# Side-Chain Swaps at an Antibody–Cas1 Interface

The starting design is an antibody Fv that sits with both variable domains against a sequence from the CRISPR-associated endonuclease Cas1 of Bacillota, possibly a single domain of it. All structures here are computed, and every effect on binding is a prediction drawn from them, not a measurement.

Target: MRKLLNTLYVTMPDAYLARDGENILIKTENEIRFRIPVHNLEGIVCFGFAGASPGLMHLCCERGVALSIRDRFTIICN

Starting design: VH: QVQLVQSGAEVKKPGASVKVSCKASGYTFTGNFLHWVRQAPGQRLEWMGWIHLGDDLKKYSQKFQGRVTITRDTSASTAYMELSSLRSEDTAVYYCAGFYVDRPSRTLKQYWGQGTLVTVSS VL: DIQMTQSPSTLSASVGDRVTITCRASQSVDYDLAWYQQKPGKAPKLLIYDATYLASGVPSRFSGSGSGTEFTLTISSLQPDDFATYYCQQHYGGRPTFGQGTKVEIK

In silico complex, binder last:
Amino acid sequence: MRKLLNTLYVTMPDAYLARDGENILIKTENEIRFRIPVHNLEGIVCFGFAGASPGLMHLCCERGVALSIRDRFTIICN
Amino acid sequence: QVQLVQSGAEVKKPGASVKVSCKASGYTFTGNFLHWVRQAPGQRLEWMGWIHLGDDLKKYSQKFQGRVTITRDTSASTAYMELSSLRSEDTAVYYCAGFYVDRPSRTLKQYWGQGTLVTVSS
Amino acid sequence: DIQMTQSPSTLSASVGDRVTITCRASQSVDYDLAWYQQKPGKAPKLLIYDATYLASGVPSRFSGSGSGTEFTLTISSLQPDDFATYYCQQHYGGRPTFGQGTKVEIK
Repeated sequence: MRKLLNTLYVTMPDAYLARDGENILIKTENEIRFRIPVHNLEGIVCFGFAGASPGLMHLCCERGVALSIRDRFTIICN
Repeated sequence: QVQLVQSGAEVKKPGASVKVSCKASGYTFTGNFLHWVRQAPGQRLEWMGWIHLGDDLKKYSQKFQGRVTITRDTSASTAYMELSSLRSEDTAVYYCAGFYVDRPSRTLKQYWGQGTLVTVSS
Repeated sequence: DIQMTQSPSTLSASVGDRVTITCRASQSVDYDLAWYQQKPGKAPKLLIYDATYLASGVPSRFSGSGSGTEFTLTISSLQPDDFATYYCQQHYGGRPTFGQGTKVEIK
């Protein structure tokens, strides 16, 4: 069994990821769909992906959040 | 030490295609995104699209959809942008650009190629 | 598309001057705005991201402010290296667009 509480699964097509303070914003069609707190998050897995903002990439780096697009790991931060 | 080095200037006739290369060094190629942006003389920058270098996922600007193709060759650490059905208004400097996270410093860095002039004239 | 409009288009200034450049978006872009510097024959250089954050290696005389639809780049004391063209760029929703540019010239 794997722990799903620490991984955010983004299944929406063309999701754009952005930052608002300590939250991850998930946007589609230029609309904010979700605002997800970053604390305790270990990873984000996107099945549809339209990009990530510089601020989102920086937040993931600060908090040790891994970003994966489908089954391929994206190196944002050490 | 991250570098993006682009192919040389090109002169094309209307209706032709152009393929610009962007060779990356000094970072892990397959873990990064690469954007293509152009600038016509005296005009603003225009985003054309991006590619994820690891899995070939890409997105194109609506303006260029159907004419632009962005690809990569991971064994050569090189990305390509091909623009077809060229017109005189496609005369521009074409740039590749990317972001890289330096793992030791945890800083976000942006890198640009030197630009490639494409001239479209009769 | 989200349209970005800069003012002024051209600005004449002397070394030591305080310079202010404004960028307006056609709709709210929250804080998803960057500022770039570009010199002739060179690629753009990132100055500010997320409206207010200084990019690595950028002098502290550069600052950004604003949110939503209205943003400002300020150079507190203009230096000889700062004569260039400046662009704002939004990336709200993953389809970036740029302003038309502001050329800062020596007076």

Antibody residues carry the prefix H: (heavy) or L: (light), and target residues carry none. Numbering is sequential along each chain, not an antibody scheme.

On the heavy side, H:F33 and H:W50 rest against F49, and CDR-H3 covers the helical residues P54, M57 and C61. On the light side, L:H91 hydrogen-bonds to Y16, while L:D30 and L:D32 form salt bridges with K27. Each design is compared with the parent sequence, the best one so far.

## CDR-H3 and CDR-L3

The first design combines H:R103I and H:R106E in CDR-H3 and is predicted to impair binding severely. In the parent, H:R103 lies against N78, and H:R106 brushes H58 and E62. A glutamate near E62 could be repelled, but the complex cannot be modeled reliably, so the cause stays open.

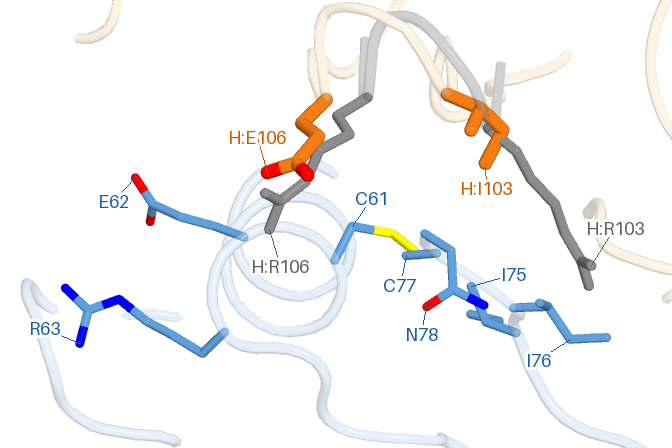
H:R103I and H:R106E near E62, C77 and N78, with old side chains in gray, new ones in orange and target residues in blue. Each close-up shows one of several predicted models, with close polar atoms joined by dashes; a bond that most other predictions lack is treated as absent in the text.

Pairing H:R106N with L:H91V underperforms in silico. L:H91 hydrogen-bonds to Y16 through both backbone and side chain, and touches S53 and P54. Valine cannot supply the side-chain bond, a plausible cost, although the placement of this design is uncertain.

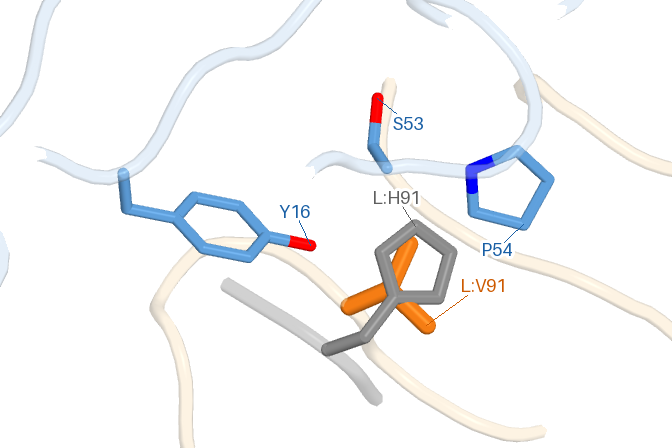
L:H91V with Y16, S53 and P54.

L:H91E with L:G94V, both in CDR-L3, is predicted to impair binding greatly. The swaps replace the histidine ring with an acid and enlarge a glycine that skims Y16 and A50. Again no dependable arrangement emerges, and the starting design remains the parent.

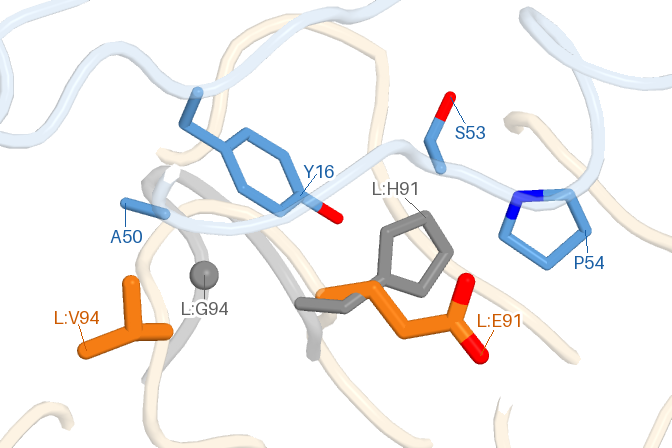
L:H91E and L:G94V with Y16, A50, S53 and P54.

## The heavy chain and the target's C-terminal stretch

H:T30Y together with H:D55S is predicted to improve binding. In CDR-H2, the aspartate forms a salt bridge with R70 and touches R72, whereas the serine settles against F73. In CDR-H1, the tyrosine only grazes T74, where threonine has no stable contact. The R70 bridge thus appears dispensable, though neither swap can be credited alone. Both are carried forward.

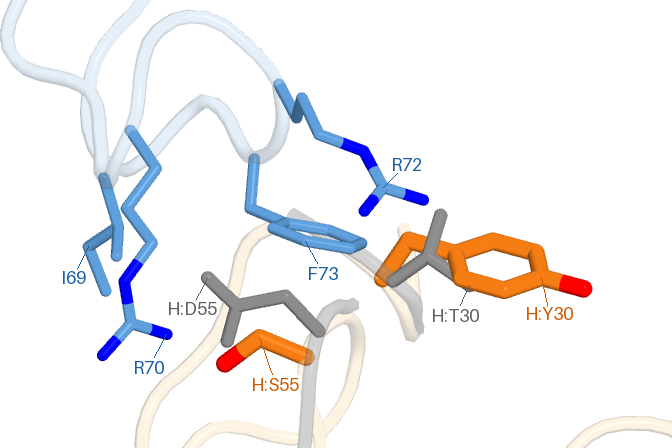
H:D55S and H:T30Y near I69, R70, R72 and F73.

A design with H:R103N and L:D30V underperforms the new parent in silico. The asparagine keeps the arginine's contact with C77, extends to N78 and hydrogen-bonds to its backbone. In CDR-L1, however, valine gives up the K27 salt bridge for a faint touch on I32, a loss that may outweigh the new bond.

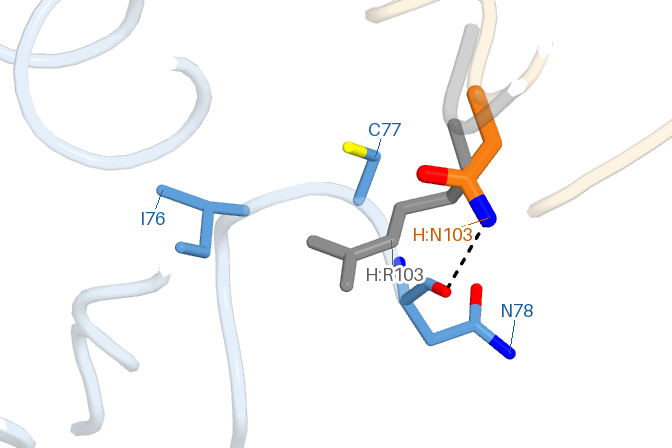
H:R103N with I76, C77 and N78.

## The light-chain loops, Y16 and K27

On its own, L:G94L is predicted to impair binding severely, and the antibody can no longer be placed with confidence. This isolates position 94 as sensitive. The glycine beside Y16 and A50 may leave little room for a bulky side chain, or allow a backbone shape that other residues resist.

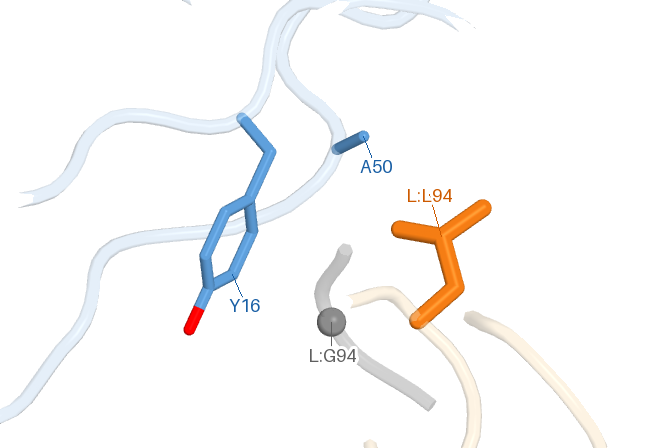
L:G94L with Y16 and A50.

The conservative CDR-L2 swap L:D50E underperforms in silico. Both acids lie against G55 and hydrogen-bond to its backbone, so the contacts do not explain the difference.

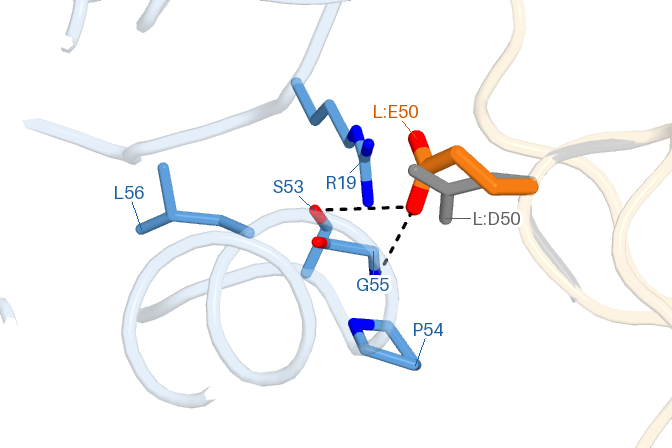
L:D50E with R19, S53, P54 and G55.

H:F99L with L:D30N leaves predicted binding essentially unchanged, and the parent is retained. Leucine covers P54 and M57 as phenylalanine does, suggesting that this patch accepts either hydrophobic shape. Asparagine loses the K27 salt bridge and only skims L25 and I32, so that bridge does not seem essential in this background.

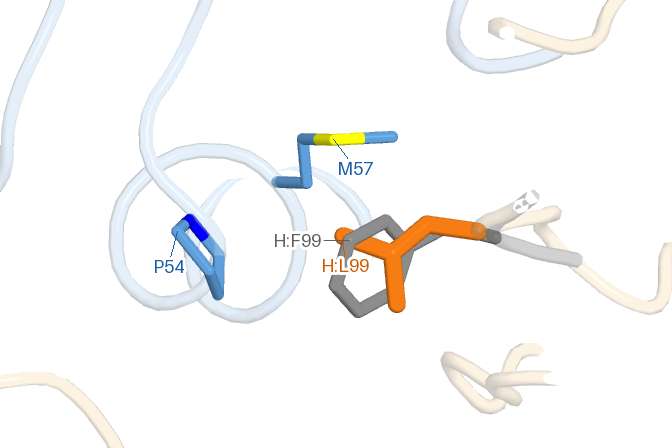
H:F99L with P54 and M57.

The single CDR-L3 swap L:G93L outperforms the parent in silico. Where glycine merely brushes Y16 and N30, leucine nestles against Y16, K27, T28 and E29, probably filling open space along the aromatic ring and the nonpolar parts of its neighbors. Polar contacts shift as well: L:D30 gains a salt bridge with R33, L:D50 bonds to S53, and H:K59 trades its bridge with D14 for a bond to the A50 backbone. L:Y92 loses contact with N30. The leucine joins the parent sequence.

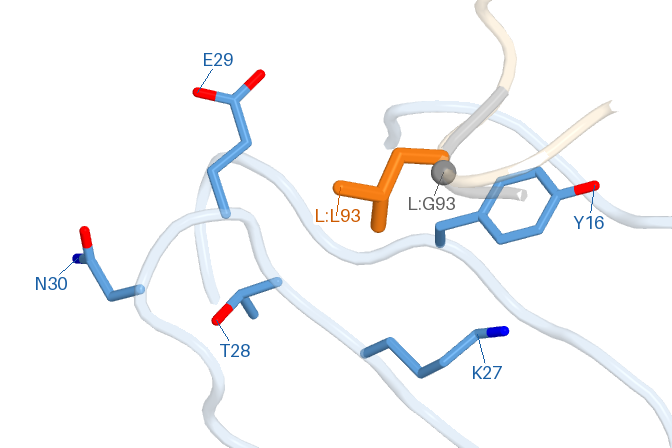
L:G93L with Y16, K27, T28, E29 and N30.

In CDR-L1, L:D32H is predicted to impair binding. The aspartate's salt bridge with K27 gives way to glancing contacts with Y16, A18, K27 and S53, and several heavy-chain contacts rearrange. Since this is the only swap, a negative charge facing the lysine probably matters here.

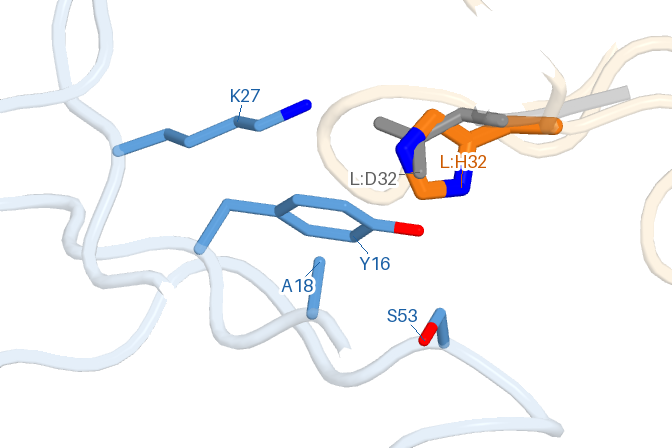
L:D32H with Y16, A18, K27 and S53.

Combining H:D102T with L:G94V underperforms by a wide margin in silico. Neither residue at H:102 holds a stable target contact. The valine does press against Y16, but L:D30 loses its bridges to K27 and R33, and H:K59 returns from A50 to D14. Given the result for L:G94L, bulk at position 94 is the likelier cause, perhaps by displacing the surrounding loops.

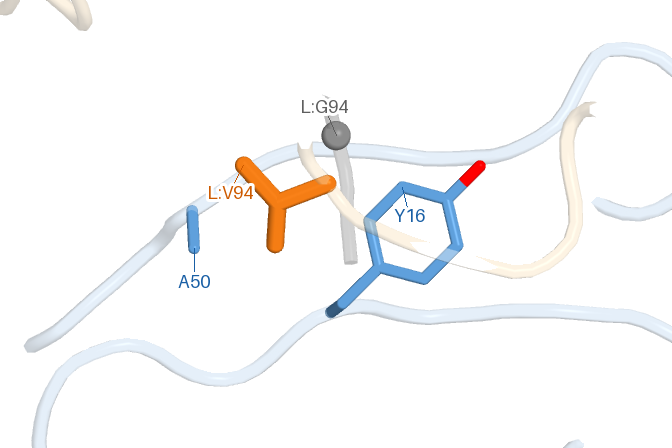
L:G94V with Y16 and A50.

## The helix and its flanking surfaces

The CDR-H2 pair H:S55L and H:L57I is predicted to impair binding. Leucine at 55 adds I69 to the existing F73 contact, but isoleucine at 57 leaves I69 and only grazes F49 and R70. H:H52 loses I69 too. The larger residue may simply displace its neighbors from this hydrophobic spot.

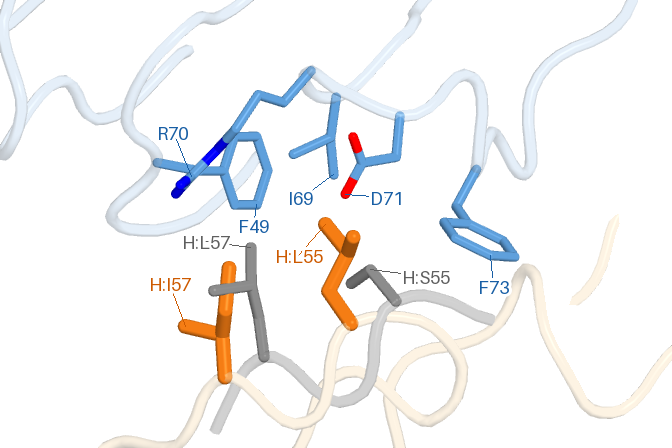
H:S55L and H:L57I with F49, I69, R70 and F73.

H:T107N with the framework swap L:Y49F also underperforms in silico. Position H:107 has no lasting target contact before or after. Phenylalanine lies along P54, G55 and H58 but lacks the hydroxyl that bonds tyrosine to H58, a possible reason for the decline.

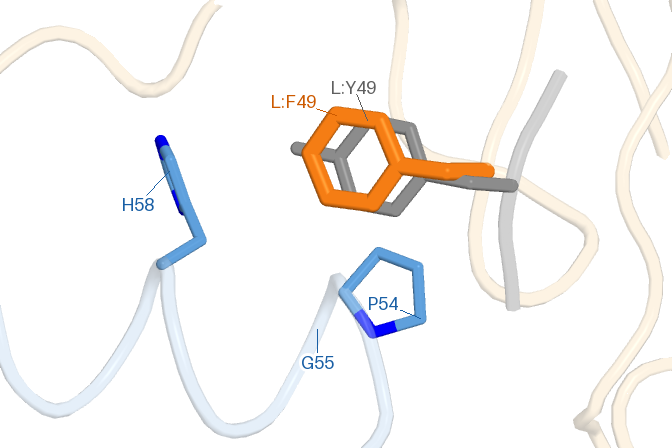
L:Y49F with P54, G55 and H58.

For H:R106H with L:G94I, the prediction is a large impairment of binding. In the parent, the H:R106 backbone hydrogen-bonds to H58. The new complex is too uncertain to interpret, but the outcome matches every other enlargement of L:G94, so the histidine's share is unknown.

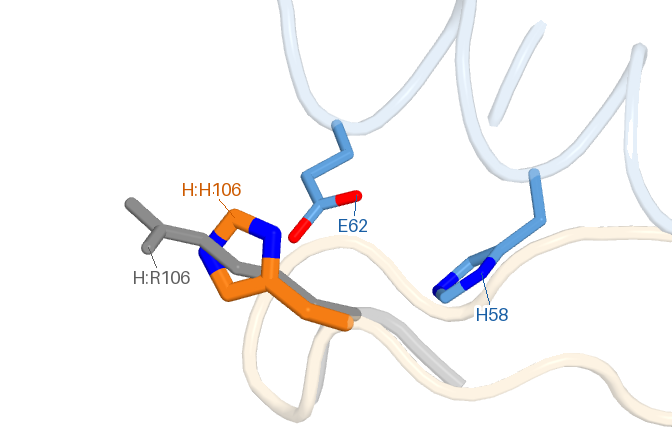
H:R106H with H58 and E62.

H:G54S with L:D30L heavily underperforms in silico. Serine in CDR-H2 brushes F73 just as glycine does. Leucine abandons the salt bridges to K27 and R33 for a slight touch on L25, while the L:D50–S53 and L:Y92–R33 hydrogen bonds disappear. Position 30 may suit a polar residue, since asparagine is tolerated and both designs with a hydrophobic residue there decline, but none of these swaps is tested alone.

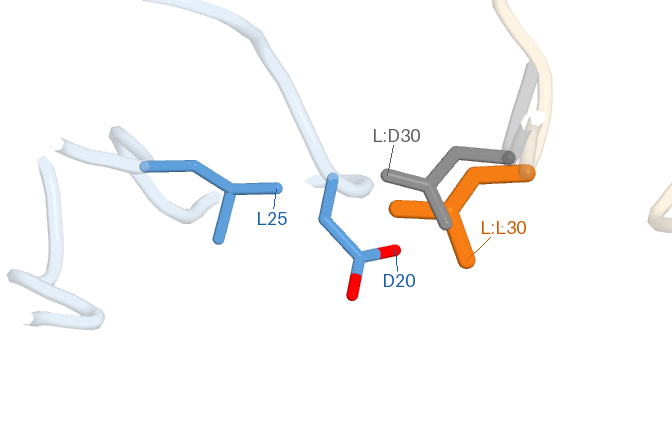
L:D30L near D20 and L25, with the old binder laid onto the new pose.

H:G31F with H:V101W is predicted to improve binding. In CDR-H1, glycine only skims T74, I75 and I76, whereas phenylalanine lies against T74, I76 and N78 and makes a backbone-to-backbone hydrogen bond with I76. In CDR-H3, tryptophan widens valine's contact with C61 to span H58, C61 and E62 along the helix. Both rings plausibly bury surface that the smaller residues leave open, though their contributions cannot be separated. Both swaps are kept.

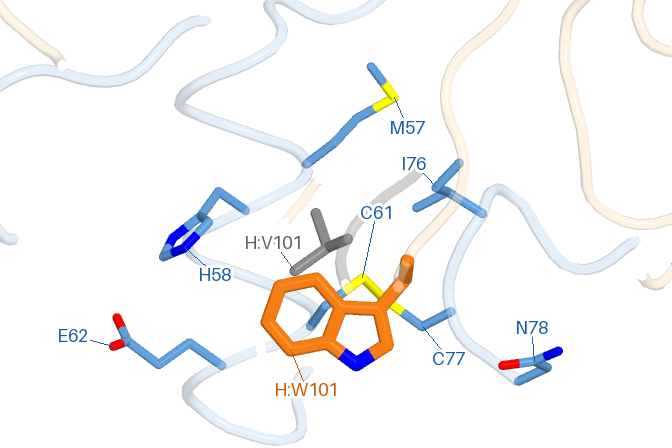
H:V101W with M57, H58, C61, E62 and I76.

## The resulting interface

This last design is the best overall. With H:T30Y, H:G31F, H:D55S, H:V101W and L:G93L, it far outperforms the starting design in silico, and its interface is modeled with confidence.

Final design: VH: QVQLVQSGAEVKKPGASVKVSCKASGYTFYFNFLHWVRQAPGQRLEWMGWIHLGSDLKKYSQKFQGRVTITRDTSASTAYMELSSLRSEDTAVYYCAGFYWDRPSRTLKQYWGQGTLVTVSS VL: DIQMTQSPSTLSASVGDRVTITCRASQSVDYDLAWYQQKPGKAPKLLIYDATYLASGVPSRFSGSGSGTEFTLTISSLQPDDFATYYCQQHYLGRPTFGQGTKVEIK

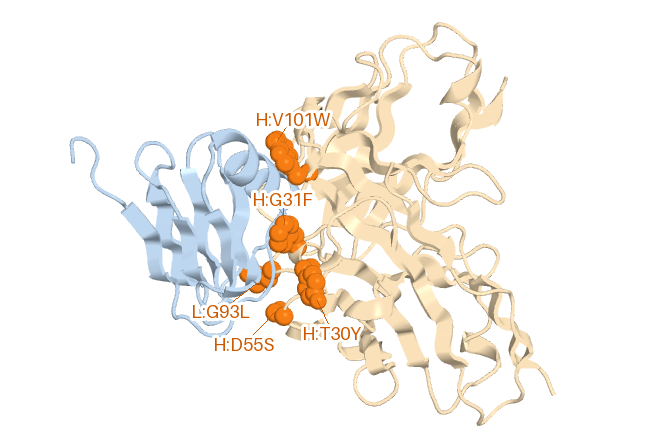
The whole final complex, with the target in pale blue, the binder in pale orange and side chains that differ from the start as orange spheres.

## What Cas1 wants from a binder

The predictions favor broad hydrophobic coverage at several sites. Leucine at L:93 fills the space beside Y16 and K27–E29, the best-isolated gain. Aromatic residues at H:31 and H:101, supported as a pair, cover T74–N78 and the H58–E62 helix face. H:F33 and H:W50 stay against F49, and phenylalanine or leucine appears to serve at H:99 over P54 and M57. Near F73, a small serine at H:55 is favored in the combinations tried, with H:L57 retained.

Around this core, the predictions favor specific polar partners: aspartate at L:32 for K27, aspartate over glutamate at L:50 for S53 and G55, and a polar residue at L:30, where aspartate reaches K27 and R33. Keeping L:H91, L:Y49, H:R103 and H:R106 is prudent, although each is changed only alongside another swap.

The clearest thing to avoid is bulk at L:94, where every design with valine, leucine or isoleucine is predicted to bind far worse. Of two adjacent glycines in CDR-L3, the predictions favor enlarging one and preserving the other.